# Shaping a minibinder against a Bbp16 family capsid cement protein

The binder covered a surface of strands and loops on a Bbp16 family capsid cement protein from Sutterellaceae, where nonpolar side chains lay among exposed backbone groups and lysines. All structures and binding changes described here were computed predictions, not observations.

Target sequence: MYDKQLVFFSEKSLTAAVTSDVIDMGTKLVTTGQKPLFLVITPTEDVAADTATVKFNLQSSDDNATFTTIATTGAITGAKFKKTIAIPLPVHSGRYLRVTTEVSTTAPTAGKATAYLFDKFTDPCVKLMEGVE

Starting binder, 69 residues: MSEIEKKLYKVLKKIGFSDEEVDAVIAKAKKEYGEYYEEFLAALVEEGKKNIDDPDSAFKNGVKNWIKT

Computed backbone of the complex, before any changes:
Amino acid sequence: MYDKQLVFFSEKSLTAAVTSDVIDMGTKLVTTGQKPLFLVITPTEDVAADTATVKFNLQSSDDNATFTTIATTGAITGAKFKKTIAIPLPVHSGRYLRVTTEVSTTAPTAGKATAYLFDKFTDPCVKLMEGVE
Amino acid sequence: MSEIEKKLYKVLKKIGFSDEEVDAVIAKAKKEYGEYYEEFLAALVEEGKKNIDDPDSAFKNGVKNWIKT
Repeated sequence: MYDKQLVFFSEKSLTAAVTSDVIDMGTKLVTTGQKPLFLVITPTEDVAADTATVKFNLQSSDDNATFTTIATTGAITGAKFKKTIAIPLPVHSGRYLRVTTEVSTTAPTAGKATAYLFDKFTDPCVKLMEGVE
Repeated sequence: MSEIEKKLYKVLKKIGFSDEEVDAVIAKAKKEYGEYYEEFLAALVEEGKKNIDDPDSAFKNGVKNWIKT
């Protein structure tokens, strides 16, 4: 069994728009009747200024060329982005996943985040899982 | 209505969801997650508690988008 943590980026600067590397799920994602998945976004450095905004978008694609947004945080101000955010994924998505960001016209001058997929029972910080493969 | 559904109503109404939107969340979760639907609602309750009375929260936006998928 593999670790099922899927990290789009870790400690990534938010001062400009980001497009993460693509995660290839190997097949279309279908979680119907299974444990739910969430997009989790953790601030790892406070965003400055408090009025600047960042918007996180989970995108999927069938062909690794045309991506559509399937989940989004909407714009979040630096003042509000102080704690981990979790938003649910749809049960159906394409094979290829990525996270993009959009920043306000006056972009943040500081801030970092980690973005990943998470099921309810698994935290990316859990490193001593049973080694069943 | 189950206990977790009552908790979800309380939390999401405080965040600013309409009754119709909360009904949609519950219905969609039951349809899509089957035996895991209460686990999903529990996760929303816990995350939602962080966002009480915040009409522009990322959580609220994320859930509203999820309803439409």

At the outset, binder Phe40 rested against target Pro36, Phe38 and Pro88, while binder Tyr33 and Trp66 hydrogen-bonded to the backbone of target Leu89. Binder Ala58 nestled against target Thr73, Ile76 and Ile85, and binder Asp54 formed a salt bridge with target Lys80. Each round applied two swaps to the best binder so far, the incumbent.

## Round 1: E32N and I52L

From what the model says, E32N with I52L likely had little effect on binding, and the starting design stayed. In helix 2, Asn32 preserved the glutamate's backbone hydrogen bond with target Gly33 and its packing against target Val91. Loop position 52 made no lasting target contact with either side chain.

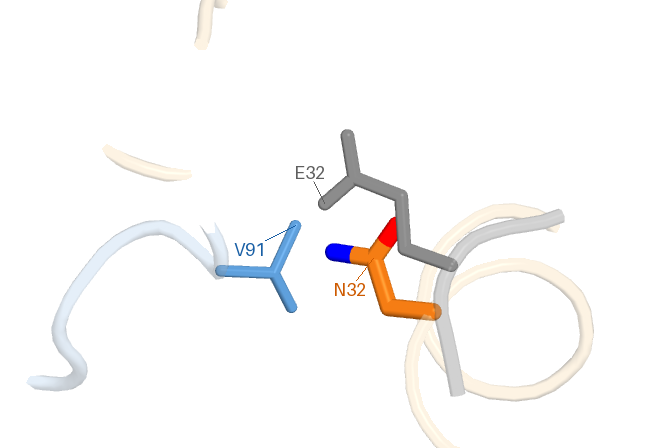
E32N beside target Val91, with the old side chain gray, the new one orange and target residues blue. Only one of the repeated predictions is pictured each time, with dashes for its possible hydrogen bonds; the discussion ignores those that don't recur across predictions.

## Round 2: E39L and L44F

On the matter of E39L and L44F, predicted binding suffered badly. In helix 3, binder Glu39 had only grazed target Lys120, and binder Leu44 target Phe38. The variant could not be placed reliably, so contacts did not explain the loss.

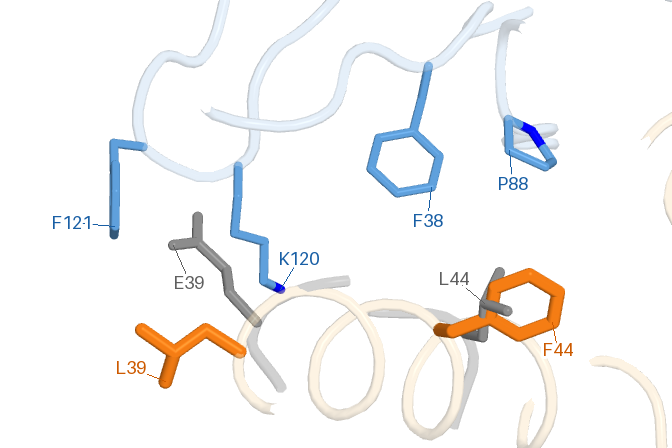
E39L and L44F laid onto the incumbent's pose, near target Phe38, Pro88, Lys120 and Phe121.

## Round 3: Y9R and N65T

Following Y9R and N65T, computed affinity fell far below the incumbent's. Binder Tyr9, in helix 1, had no steady target contact, while binder Asn65, in helix 4, had leaned on target Thr72. No dependable pose emerged, leaving the cause open.

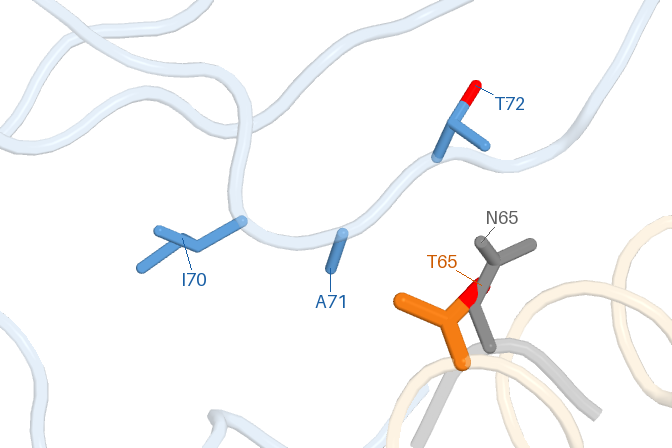
N65T beside target Ile70, Ala71 and Thr72.

## Round 4: E32W and S57N

According to the model, E32W with S57N likely diminished binding. Binder Trp32 kept the glutamate's contacts and added target Thr32 and His92, whereas loop position 57 lost a faint touch on target Thr73. The wider contacts did not account for the decline.

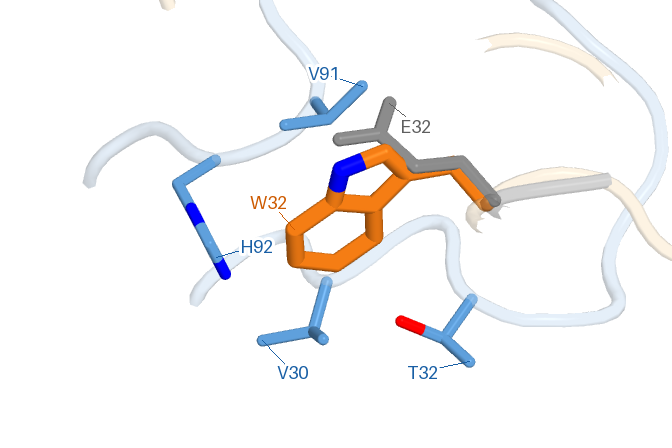
E32W near target Thr32, Val91 and His92, with the old binder laid onto the new pose.

## Round 5: D56L and F59D

With D56L and F59D, predicted binding suffered severely. Binder loop residue Asp56 had brushed target Lys80, and Phe59 in helix 4 had brushed target Ala86 and Ile87. The variant's placement was uncertain; exchanging an aromatic ring for a charge may have unsettled the binder's own packing.

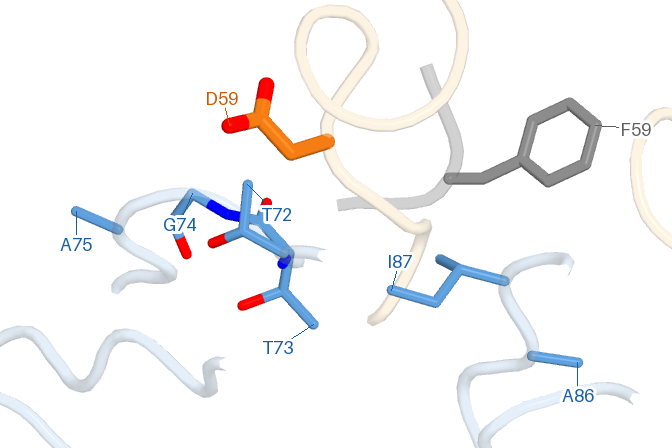
F59D laid onto the incumbent's pose, near target Thr73, Ala86 and Ile87.

## Round 6: Y33L and F40I

After Y33L and F40I, modelled affinity decreased sharply, and no trustworthy pose remained. Together, the two binder rings had covered target Pro36, Phe38, Pro88 and Val91. Smaller aliphatic side chains probably fitted this patch poorly, and leucine lacks tyrosine's hydrogen-bonding hydroxyl.

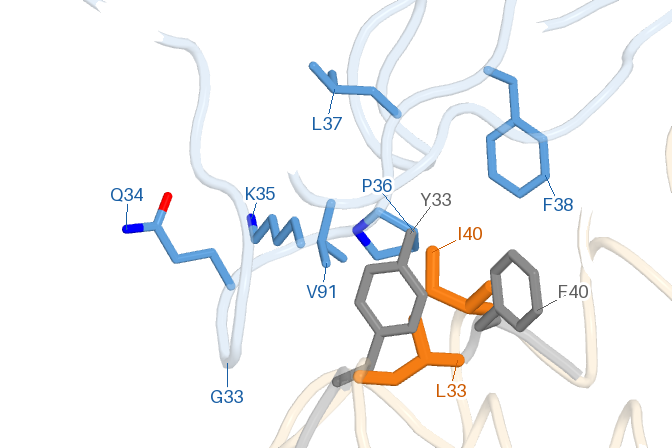
Y33L and F40I laid onto the incumbent's pose, near target Pro36, Phe38 and Val91.

## Round 7: F59H and W66Y

The model indicated that F59H with W66Y likely weakened binding. In helix 4, Tyr66 still met target Pro88 but lacked tryptophan's hydrogen bond to target Leu89, and binder His59 lost the phenylalanine's light contacts. Either loss could have contributed.

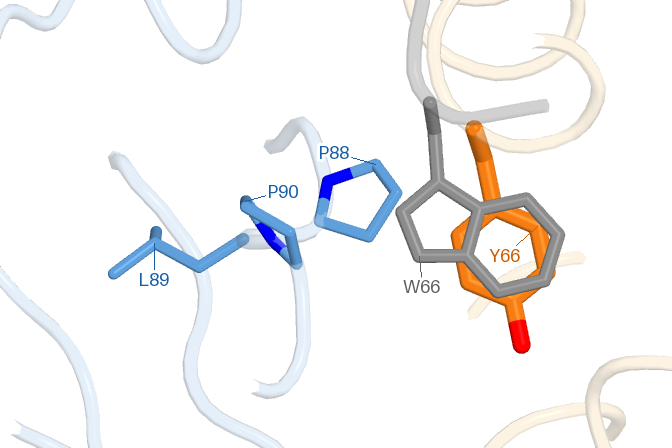
W66Y beside target Pro88, Leu89 and Pro90.

## Round 8: E32D and E46V

On the matter of E32D and E46V, predicted binding improved, and both swaps passed into the incumbent. Binder Asp32 retained the old contacts. In helix 3, Glu46 had found no steady partner, but Val46 settled against target Pro124 and Cys125. Binder Ala43 also gained target Phe121, and binder Val45 reached target Leu128. Nonpolar packing on this target helix seemed the likelier explanation, although neither swap was tested alone.

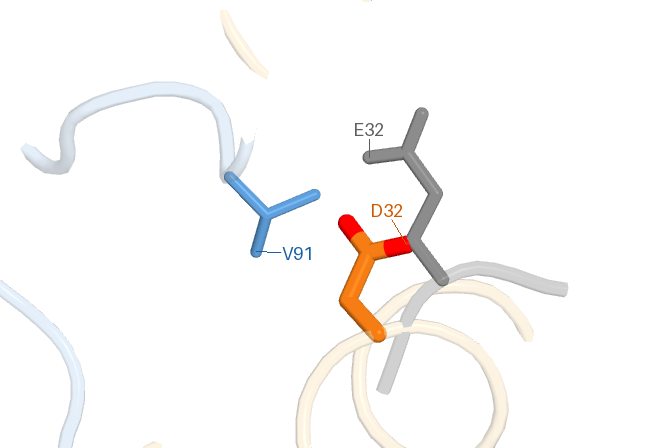
E32D beside target Val91.

## Round 9: A58L and N61Y

Following A58L and N61Y, expected affinity dropped steeply relative to the new incumbent. In helix 4, Ala58 had fitted against target Thr73, Ile76 and Ile85, while binder Asn61 had hydrogen-bonded to the backbone of target Thr73. Added bulk may have crowded this region, but there was no reliable pose to show it.

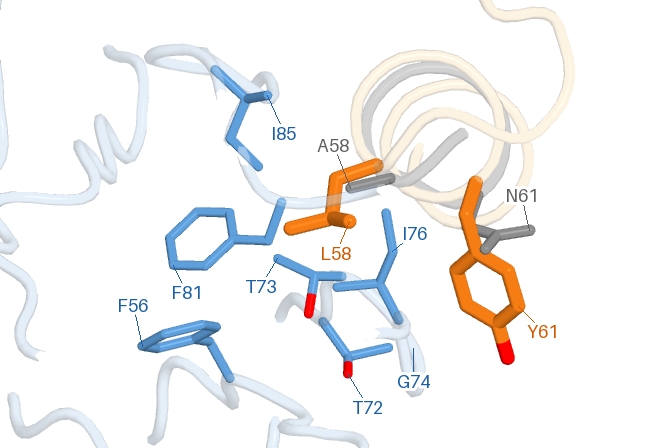
A58L and N61Y near target Thr73, Gly74, Ile76 and Ile85.

## Round 10: E39W and A58L

From what the model says, E39W with A58L likely diminished binding greatly. Binder position 39 went from skimming target Lys35 and Met129 to lying against target Phe121, Cys125, Val126 and Met129, and binder Leu58 kept alanine's partners. However, binder Tyr36, Ala43 and Asn61 lost contacts with target Gly33, Phe121 and Thr73, respectively. The larger side chains perhaps fitted only by displacing the binder.

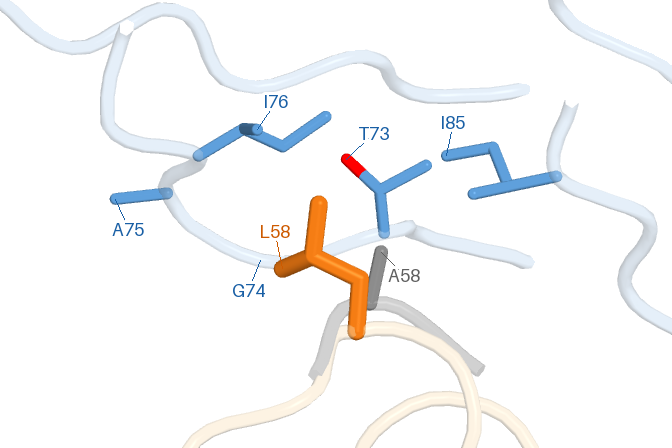
A58L beside target Thr73, Ile76 and Ile85.

## Round 11: Y33S and D56E

With Y33S and D56E, computed binding suffered heavily. Binder Ser33 merely grazed target Gly33 and Gln34, giving up tyrosine's packing on target Pro36 and Val91 and its bond to target Leu89. Binder position 56 still only brushed target Lys80, so the missing tyrosine was the more plausible cause.

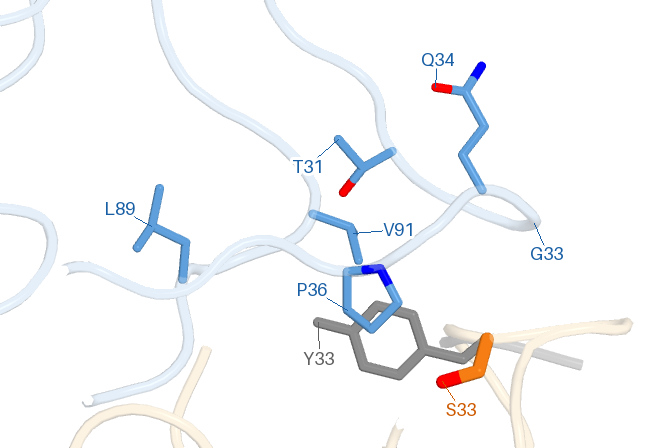
Y33S near target Gly33, Pro36, Leu89 and Val91.

## Round 12: A43I and N61R

After A43I and N61R, predicted affinity increased greatly, and the variant became the incumbent. In helix 3, Ile43 kept alanine's contacts with target Phe38 and Phe121 and added target Lys120 and Cys125. Binder Arg61 hydrogen-bonded to the target backbone at Ala75 as well as Thr73.

Binder Glu39 and Glu47 gained salt bridges with target Lys35 and Lys120, respectively, although binder Lys50 now brought a like charge near the latter. Isoleucine probably filled spare nonpolar space while arginine's long side chain reached more backbone, but their contributions could not be separated.

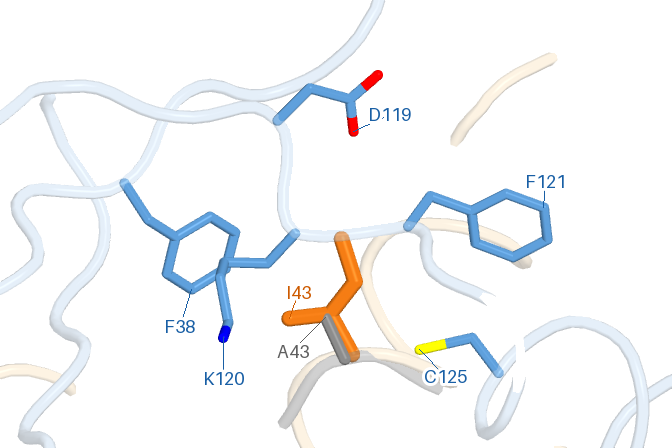
A43I among target Phe38, Lys120, Phe121 and Cys125.

## Round 13: V45L and V63I

By the model's account, V45L with V63I likely weakened binding severely. In helix 4, Ile63 firmed up a marginal contact with target Pro88, but in helix 3, Leu45 lost valine's hold on target Leu128. Binder Lys7 and Ala42 also lost packing on target Leu128 and Met129, suggesting that even conservative swaps could disturb this edge.

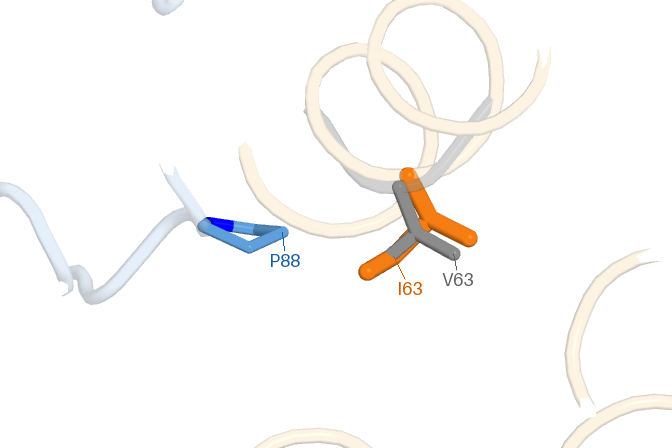
V63I beside target Pro88.

## Round 14: K31R and F40I

As for K31R and F40I, predicted binding suffered greatly, with no convincing pose. Lys31, in helix 2, had scarcely met target Thr32, whereas binder Phe40 had covered target Pro36, Phe38 and Pro88. F40I had now accompanied large losses with different partners, implicating the missing ring.

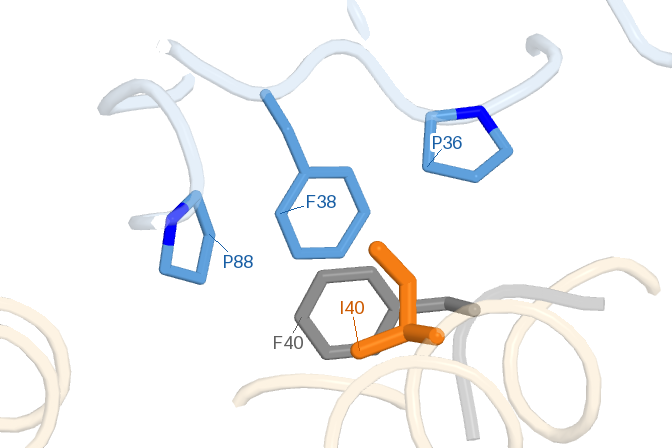
F40I beside target Pro36, Phe38 and Pro88.

## Round 15: I4M and I43Y

Following I4M and I43Y, modelled affinity sank far below the incumbent's. Position 4, in helix 1, shifted from target Leu128 to Met129. Binder Tyr43 touched target Phe38 and Ala86 but gave up target Lys120, Phe121 and Cys125, and binder Glu47 lost its salt bridge. The ring may have been too bulky for isoleucine's place.

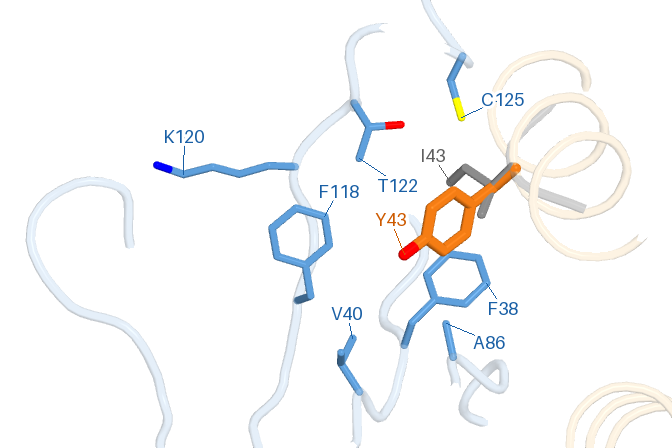
I43Y near target Phe38, Ala86, Lys120 and Cys125.

## Round 16: I43F and R61A

The model suggested that I43F with R61A likely reduced binding sharply. Binder Phe43 traded target Lys120 and Cys125 for target Ala86 and Phe118, while binder Ala61 lost arginine's hydrogen bonds. Binder Ile4 and Lys7 also slipped off target Leu128. Either swap could have been responsible.

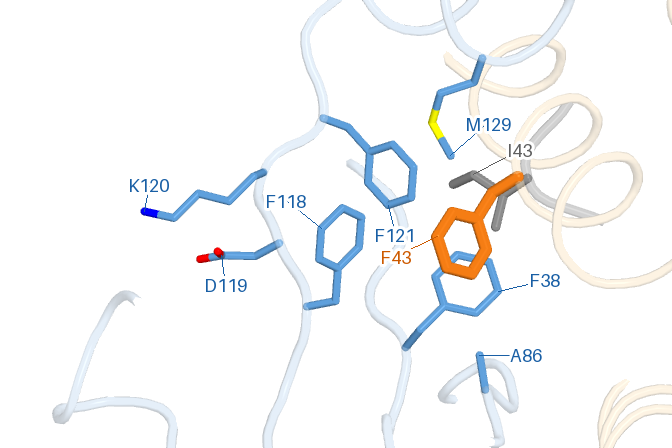
I43F among target Phe38, Ala86, Phe118 and Phe121.

## Round 17: D56N and G62E

On the matter of D56N and G62E, expected binding suffered badly, and the pose was unresolved. Binder Asp56 had lightly touched target Lys80, and Gly62, in helix 4, had lain just within reach of target Thr72, Ile87 and Pro88. A charged side chain may not have fitted where glycine sat.

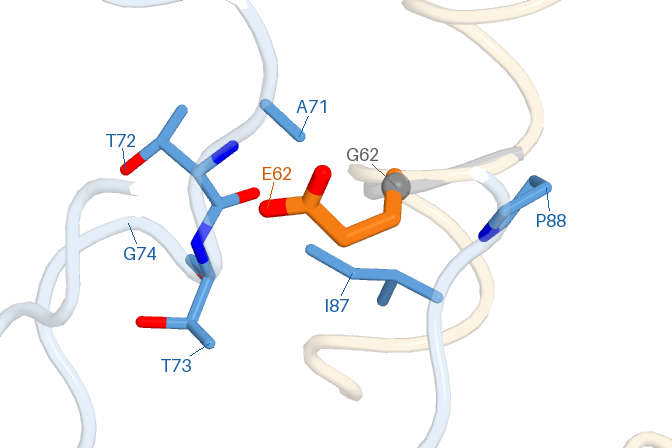
G62E laid onto the incumbent's pose, near target Thr72, Ile87 and Pro88.

## Round 18: E47W and F59M

After E47W and F59M, computed affinity decreased steeply. Binder Glu47 had rested on target Ala86 and paired with target Lys120, a salt bridge tryptophan cannot make. Binder Phe59 had only skimmed the target, yet every pair that replaced it fared worse. Without a credible pose, the cause remained uncertain.

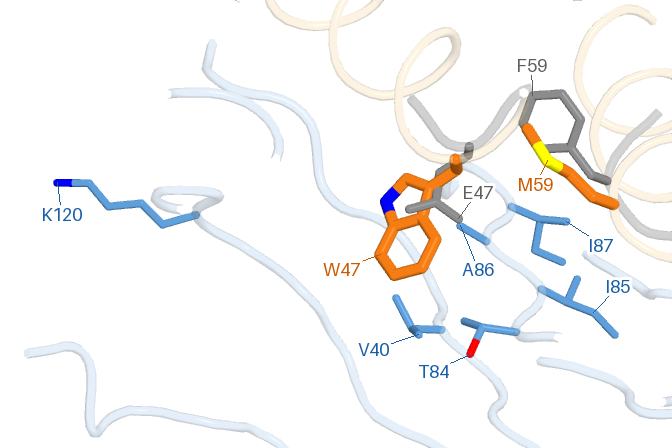
E47W and F59M near target Ala86, Ile87 and Lys120.

## The final design

The best design came from round 12. It carried E32D, A43I, E46V and N61R and was predicted to bind far better than the starting binder.

Final sequence: MSEIEKKLYKVLKKIGFSDEEVDAVIAKAKKDYGEYYEEFLAILVVEGKKNIDDPDSAFKRGVKNWIKT

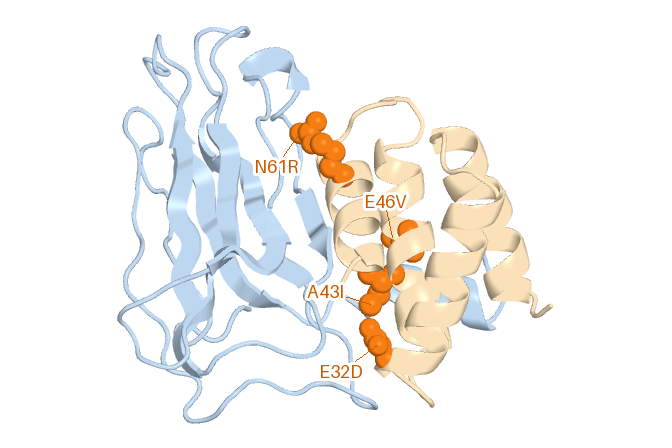
The final complex, with the target pale blue, the binder pale orange and side chains changed from the start as orange spheres.

## What this target wants from a binder

The predictions favored aromatic binder residues over target Pro36, Phe38, Pro88 and Val91: Phe40, Trp66 and a Tyr33 able to hydrogen-bond to backbone. Along binder helix 3, they favored compact, branched nonpolar side chains, with Ile43, Val45 and Val46 extending the interface across target Phe121, Pro124, Cys125 and Leu128.

Around this core, the preferred design paired binder Glu39, Glu47 and Asp54 with target lysines and offered Arg61 as a long hydrogen-bond donor to the target's Thr73 to Ala75 loop. Binder position 32 bonded through its backbone with every side chain tried.

Because swaps came in pairs, advice on single positions remains inference. On the binder, the predictions favored keeping positions 58 and 62 small and retaining Phe59, while avoiding rings at 43, leucine at 45 and the loss of a ring at 33 or 40.